The target was an HPF/RaiA family ribosome-associated protein from Streptomyces: MTSDKAQATPTVRLRSDGPVDKDTLDYARAKVDAVVSRPGLPAVTGEVRIVRAARHAEHPWLATADLRVGGHQVVVLAEEATGREVVDKLQDRLRRQTDKAAHAWDDGHRAAAPPWRGGRQSA

The starting binder was a nanobody: DVQLVESGGGLVQAGGSLRLSCAASGFTSSTILMYWGRQAPGKGREWVSGIVVVNDYTAYASSVKGRFTISRDNAKNTLYLQMNNLKPEDTALYYCARSDSVFAWFGPDDLSHWGQGTQVTVSS

Predicted complex (target, then binder):
């Protein structure tokens, strides 16, 4: 059998800006992969950015994501005081939003009319 | 033919209020992010407030938090900035900006389209 570790597709890119330590990036990689590789999701592509910037003194950590889940766009933003908190918040919001997108994708496919009716399909 | 048209600026005394509007039209991609910026004479652009359209997440620069409120009318594709308790330091050209990328929230300005602005002048 092939390895069953949840293999995040290489199409969900993680980038950073500012003084973001390796431990935070590794944590973010693991947490994002745990969400986007769950069984039952349509294909997930896109980008996640972790940013640390001095101009947000109270909440200098920013995490943003722009993903496609079966053609549905998922946008997430989180701001927190620490790298761990921002990654935890990012994961929570990604999980909820990818679940919503997966549900919408499933409903579109289940509600699709016979082929000749031309119902809207997810890309 | 994309357009962002700001309005509602003017001259107001300190402690007063103004409501800015920004009408967006002509965009073919989904709007993900809208925000207000300002530029005082001889200074760089300052981010003031933004809203993530899909989930109504809002944020404010510390200099305006508690005094300014960003909002959006989805039916009219219009962004608003309610400015209360205005101070002379708020004097600036106020412009709205729109992006189809959440990464413009903290990313390079070239991810955004922005209007020509509306002048706000606060006298002491």

Let's look at where they met. The nanobody lay across the target's β-strands, with its I32, V52, V54 and V102 gathered around target V75, and its Y57 and W105 on target L77. Binder F103 rested against target E47, R49, T64 and D66. Numbering runs sequentially along each chain, not by an antibody scheme. Every structure and outcome here was inferred from computational predictions, with nothing measured.

## Round 1: W105L

The binder with W105L was predicted to underperform the working design, at this point the starting sequence. In CDR3, W105 had leaned on target L77; with leucine, the binder could not be placed reliably. Perhaps this spot needed a broad ring as well as a hydrophobic side chain.

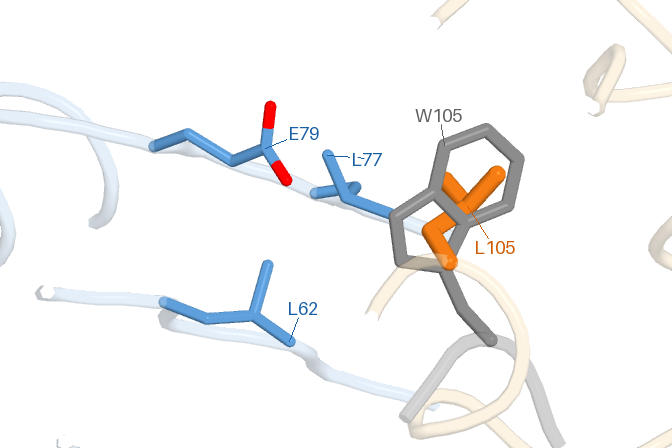
W105L on the earlier pose, with the old side chain gray, the new one orange, and target L62, L77 and E79 blue. These views use one predicted model apiece and draw its polar contacts as dashes; the text counts only contacts that most of the models share.

## Round 2: Y57F, A59T, V102I

The Y57F, A59T and V102I variant was predicted to bind less tightly than the working design. In CDR2, Y57 had touched target L77 and A59 had grazed target E79, while V102 in CDR3 covered target T64 and V75. The edits removed the tyrosine hydroxyl and enlarged two small residues, but no dependable pose emerged to show which mattered.

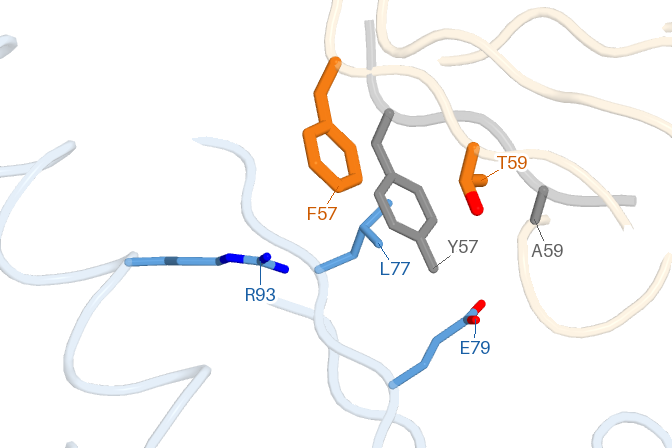
Y57F and A59T beside target L77, E79 and R93.

## Round 3: V52Y

V52Y brought a large decline in predicted affinity. This CDR2 valine had sat against target V75, and tyrosine left the pose uncertain. The ring was probably too bulky for the cluster around that target residue.

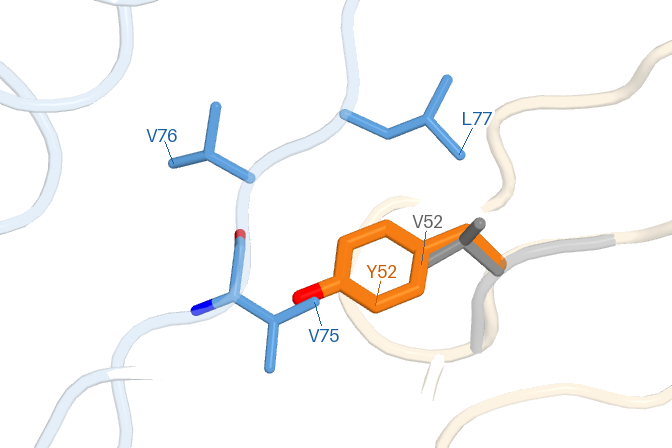
V52Y laid onto the earlier pose, near target V75, V76 and L77.

## Round 4: Y57M, A59G, V102L

The binder with Y57M, A59G and V102L was expected to underperform the working design. Methionine replaced the ring on target L77, glycine removed a methyl near target E79, and leucine added bulk by target T64 and V75. Without a trustworthy pose, the cause remained open.

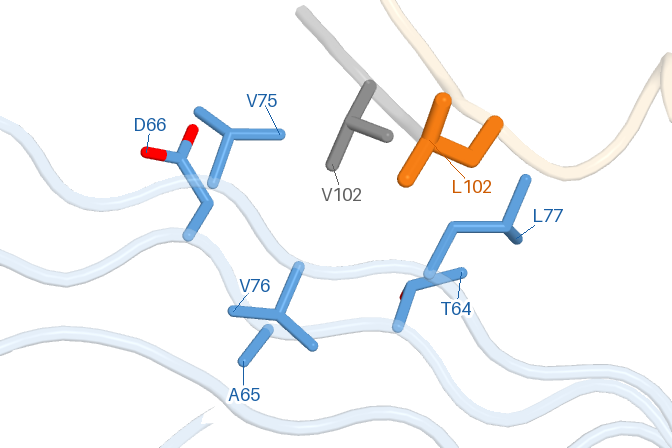
V102L among target T64, D66, V75 and L77.

## Round 5: F106G

The F106G variant was predicted to bind more tightly and became the working design. In CDR3, F106 had contacted target V51, R55, H56 and L62. Glycine gave up that packing and made a backbone hydrogen bond to target R55. Losing the ring may have let the loop settle more comfortably.

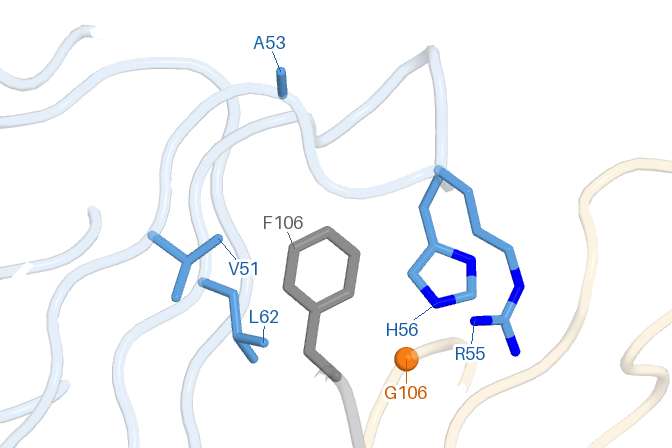
F106G with target V51, R55, H56 and L62.

## Round 6: V54K

With V54K, predicted affinity declined from the working design. This CDR2 position left target V75, and in a different pose the lysine formed a salt bridge with target E79 and a hydrogen bond to target H59. Those polar contacts apparently did not make up for the arrangement they replaced.

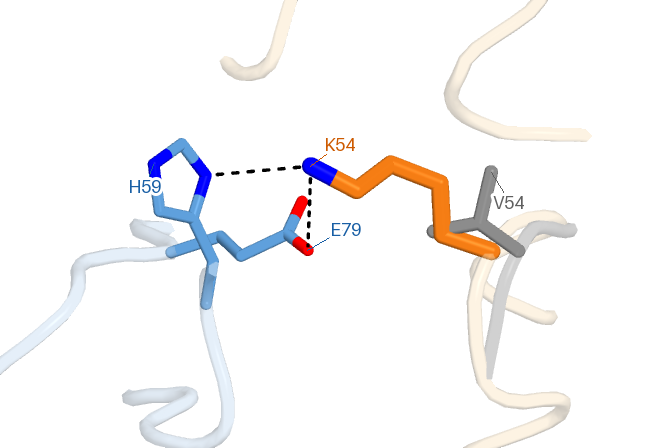
V54K near target H59 and E79, with the old binder laid onto the new pose.

## Round 7: G50V, V54K, Y57D

The binder with G50V, V54K and Y57D was predicted to outbind the working design by a wide margin, and all three CDR2 edits were carried forward. The pose shifted. Binder position 50, previously without a steady partner, now met target L77, while K54 left target V75 and only brushed target Q73.

Binder Y57 had lain on target L77, with a hydrogen bond to target E79. Aspartate instead lay against target R93 and formed a salt bridge with target R96. A negative charge plausibly suited these helical arginines, though this round could not separate the three edits.

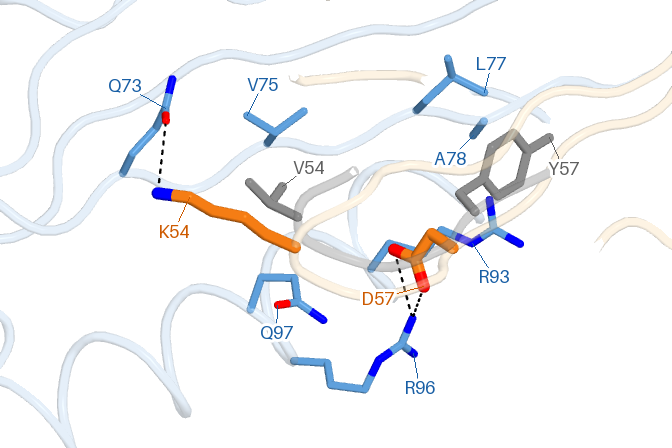
Y57D and V54K with target Q73, V75, L77, R93 and R96.

## Round 8: T58Y, A59D, F103W

The T58Y, A59D and F103W variant was predicted to bind far less tightly. In CDR2, position 58 lost its backbone hydrogen bond to target R93. Binder D59 gained a salt bridge with that arginine, but binder D57 stopped resting on it as the pose shifted, so the two acids may have competed. In CDR3, W103 kept the phenylalanine's partners.

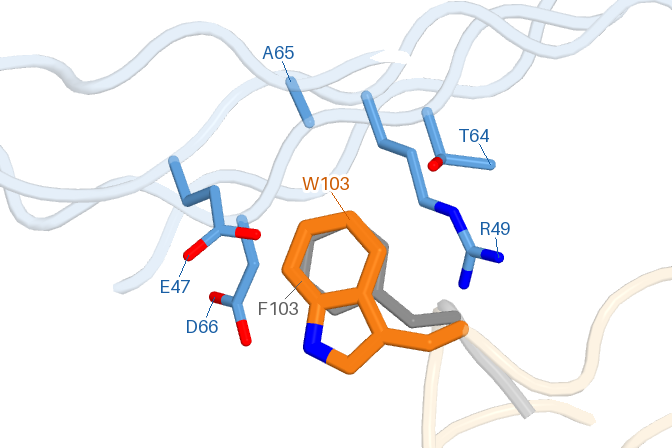
F103W against target E47, R49, T64, A65 and D66.

## Round 9: V50G, D100S, W105F

V50G, D100S and W105F improved predicted affinity, and all entered the working design. Restoring glycine at 50 loosened its contact with target L77. In CDR3, neither residue at 100 held a steady contact, and F105 covered target L62 and L77 as tryptophan had.

Elsewhere, binder W47 gained packing against target P60 and L62, and binder A59 against target L77. Smaller side chains may have let these neighbours approach, but no single edit could take the credit.

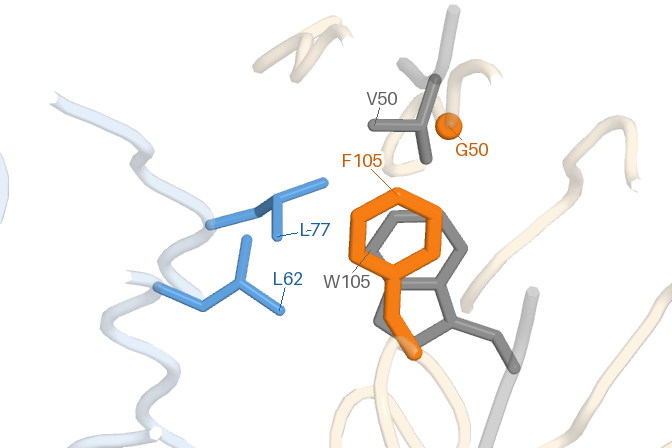
W105F and V50G beside target L62 and L77.

## Round 10: D57Y, T58V, G106S

The binder with D57Y, T58V and G106S was predicted to fall far short of the working design. There, D57 had held a hydrogen bond to the backbone of target L77 and a salt bridge with target R93. In a different pose, Y57 met target A53, H59 and L62, V58 grazed target L62, and S106 hydrogen-bonded to target Q97. The new contacts seemed poor substitutes.

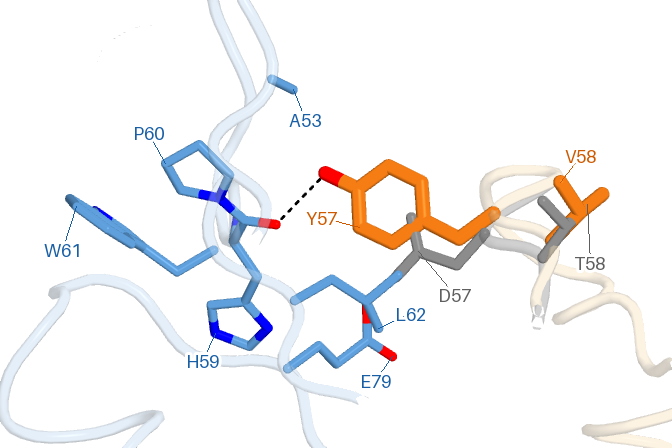
D57Y and T58V near target A53, H59 and L62, with the old binder laid onto the new pose.

## Round 11: D57Y

The variant with D57Y alone was predicted to bind far less tightly. The backbone hydrogen bond and salt bridge disappeared, the pose changed, and tyrosine landed on target V51 and L62. Here we had the edit in isolation, which suggested that the small, charged aspartate anchored the working design's orientation.

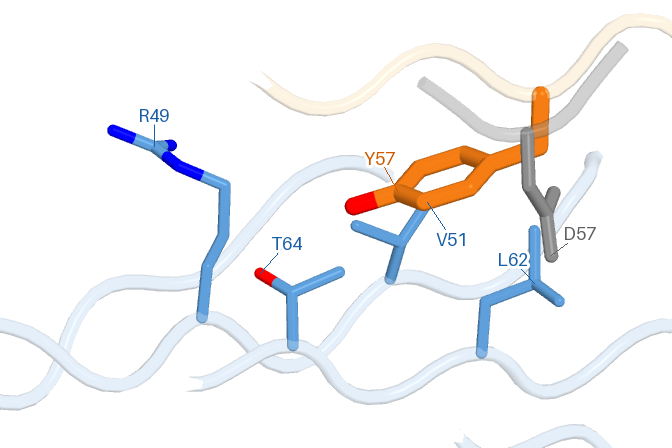
D57Y near target V51 and L62, with the old binder laid onto the new pose.

## Round 12: L33D, D57A, T58S

L33D, D57A and T58S produced a steep decline in computed affinity. In CDR1, position 33 lost its light touch on target L77, and a different pose put binder A57 against target L62, with S58 just reaching it. Alanine could not replace the aspartate's polar bonds, a likely contributor to the loss.

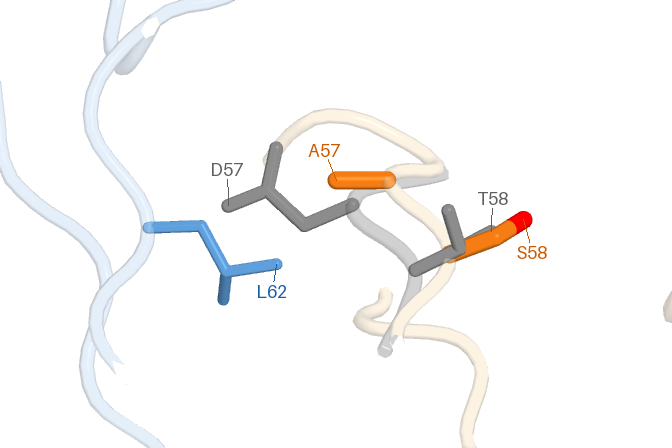
D57A and T58S by target L62, with the old binder laid onto the new pose.

## Round 13: I32Y

The binder with I32Y was predicted to underperform the working design badly. This CDR1 isoleucine had nestled against target V75, whereas tyrosine found no steady partner. The pose shifted, and binder D57 lost its bond to the target backbone. As at binder position 52, a large ring seemed ill suited to this patch.

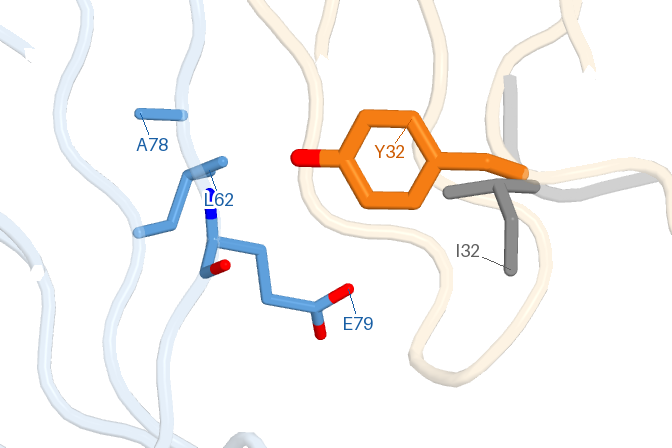
I32Y with target L62, A78 and E79, the old binder laid onto the new pose.

## Round 14: F103R

The F103R variant was expected to bind much less tightly. Phenylalanine had spread across target E47, R49, T64, A65 and D66. Arginine kept only the packing on target R49 and brought its positive charge near target R15 and R49, so repulsion probably compounded the lost surface. The shifted pose added contacts elsewhere, but cost binder W47 some packing and binder D57 its bond to the target backbone.

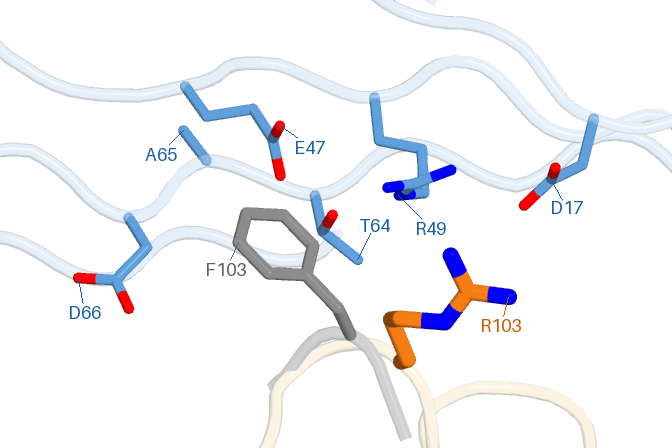
F103R among target E47, R49, T64 and D66.

## Round 15: V52T, F105Y, S112A

With V52T, F105Y and S112A, predicted affinity dropped sharply. Binder V52 had contacted target V75 and L77, F105 had covered target L62 and L77, and S112 in CDR3 had no steady partner. Adding two hydroxyls to hydrophobic contacts may have been costly, but there was no reliable pose to confirm it.

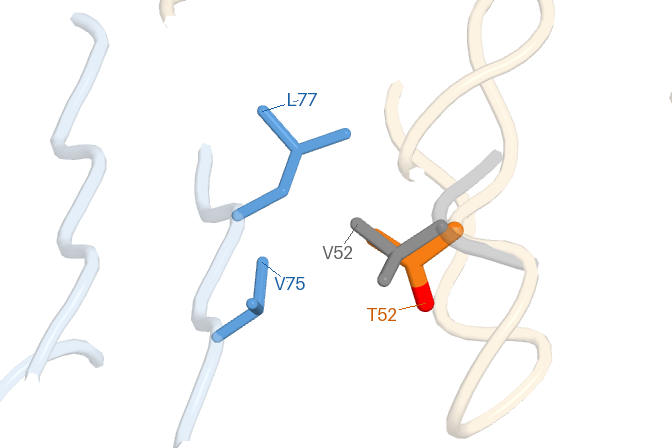
V52T laid onto the earlier pose, beside target V75 and L77.

## Round 16: N55S, V102W, G106L

The binder with N55S, V102W and G106L was predicted to trail the working design by a long way. In CDR2, N55 had hydrogen-bonded to the backbone of target V75 and touched target Q97; in a different pose, serine bonded to target E79. Binder position 102 moved from target T64 and V75 to target L77, E79 and R93, while L106 met target Q73 and V75. The bulkier CDR3 may no longer have fitted its old place.

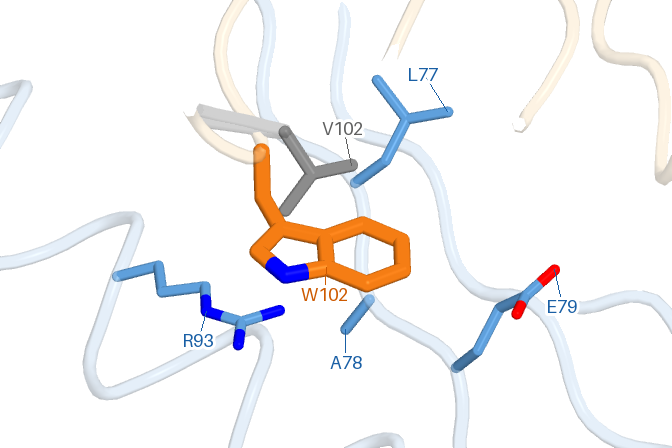
V102W near target L77, E79 and R93, with the old binder laid onto the new pose.

## Round 17: T58K, F105G, G106P

The T58K, F105G and G106P variant was predicted to bind far less tightly. Binder K58 only skimmed target L77 and R93, much as threonine had. Neither G105 nor P106 held a steady contact, and binder W47 lost target P60. Stripping the ring from target L62 and L77 probably hurt, and proline may have constrained the loop.

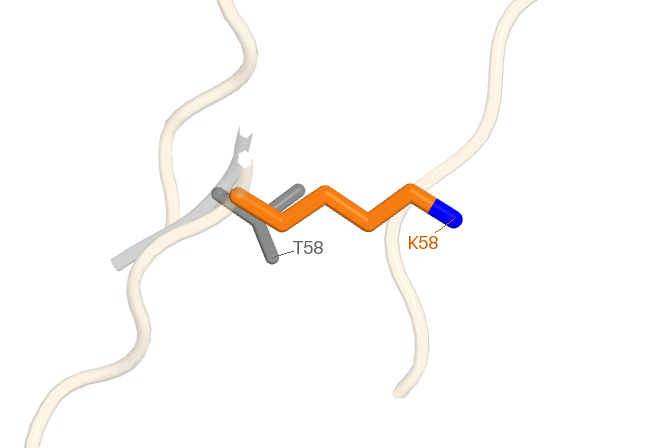
T58K, with no target residue close enough to be drawn.

## The final design

The best design overall came from round 9: DVQLVESGGGLVQAGGSLRLSCAASGFTSSTILMYWGRQAPGKGREWVSGIVVKNDDTAYASSVKGRFTISRDNAKNTLYLQMNNLKPEDTALYYCARSSSVFAFGGPDDLSHWGQGTQVTVSS

It differed from the start by V54K, Y57D, D100S, W105F and F106G, and was predicted to bind far more tightly, with a confidently modelled interface.

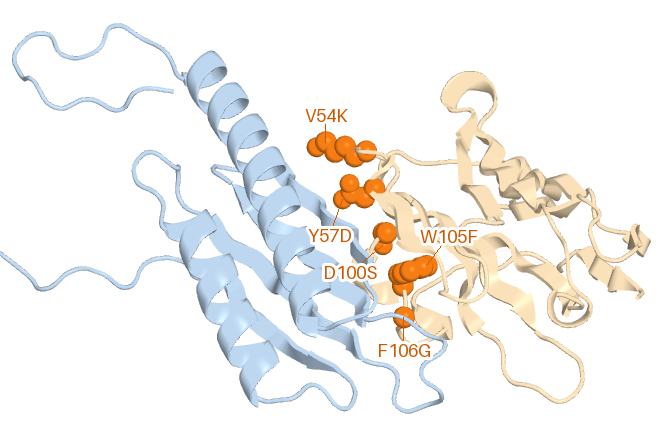
The whole final complex, with the target pale blue, the binder pale orange, and side chains that differ from the start as orange spheres.

So what did this target want? The predictions favored hydrophobic cover for its strands: compact binder residues I32, V52 and V102 around target V75, F105 over target L62 and L77, and F103 across the patch by target R49 and T64. They also favored aspartate at binder position 57, linking the backbone of target L77 with target R93. In support, binder N55 bonded to the target backbone, framework W47 lay on target H59, P60 and L62, and framework K65 paired with target E79.

At binder position 106, the predictions preferred glycine to phenylalanine. They argued against tyrosine at 32 or 52, a return to tyrosine at 57, arginine at 103 and leucine at 105. More tentatively, since the edits came in groups, they discouraged extra bulk at 102 and added hydroxyls at the hydrophobic contacts of 52 and 105.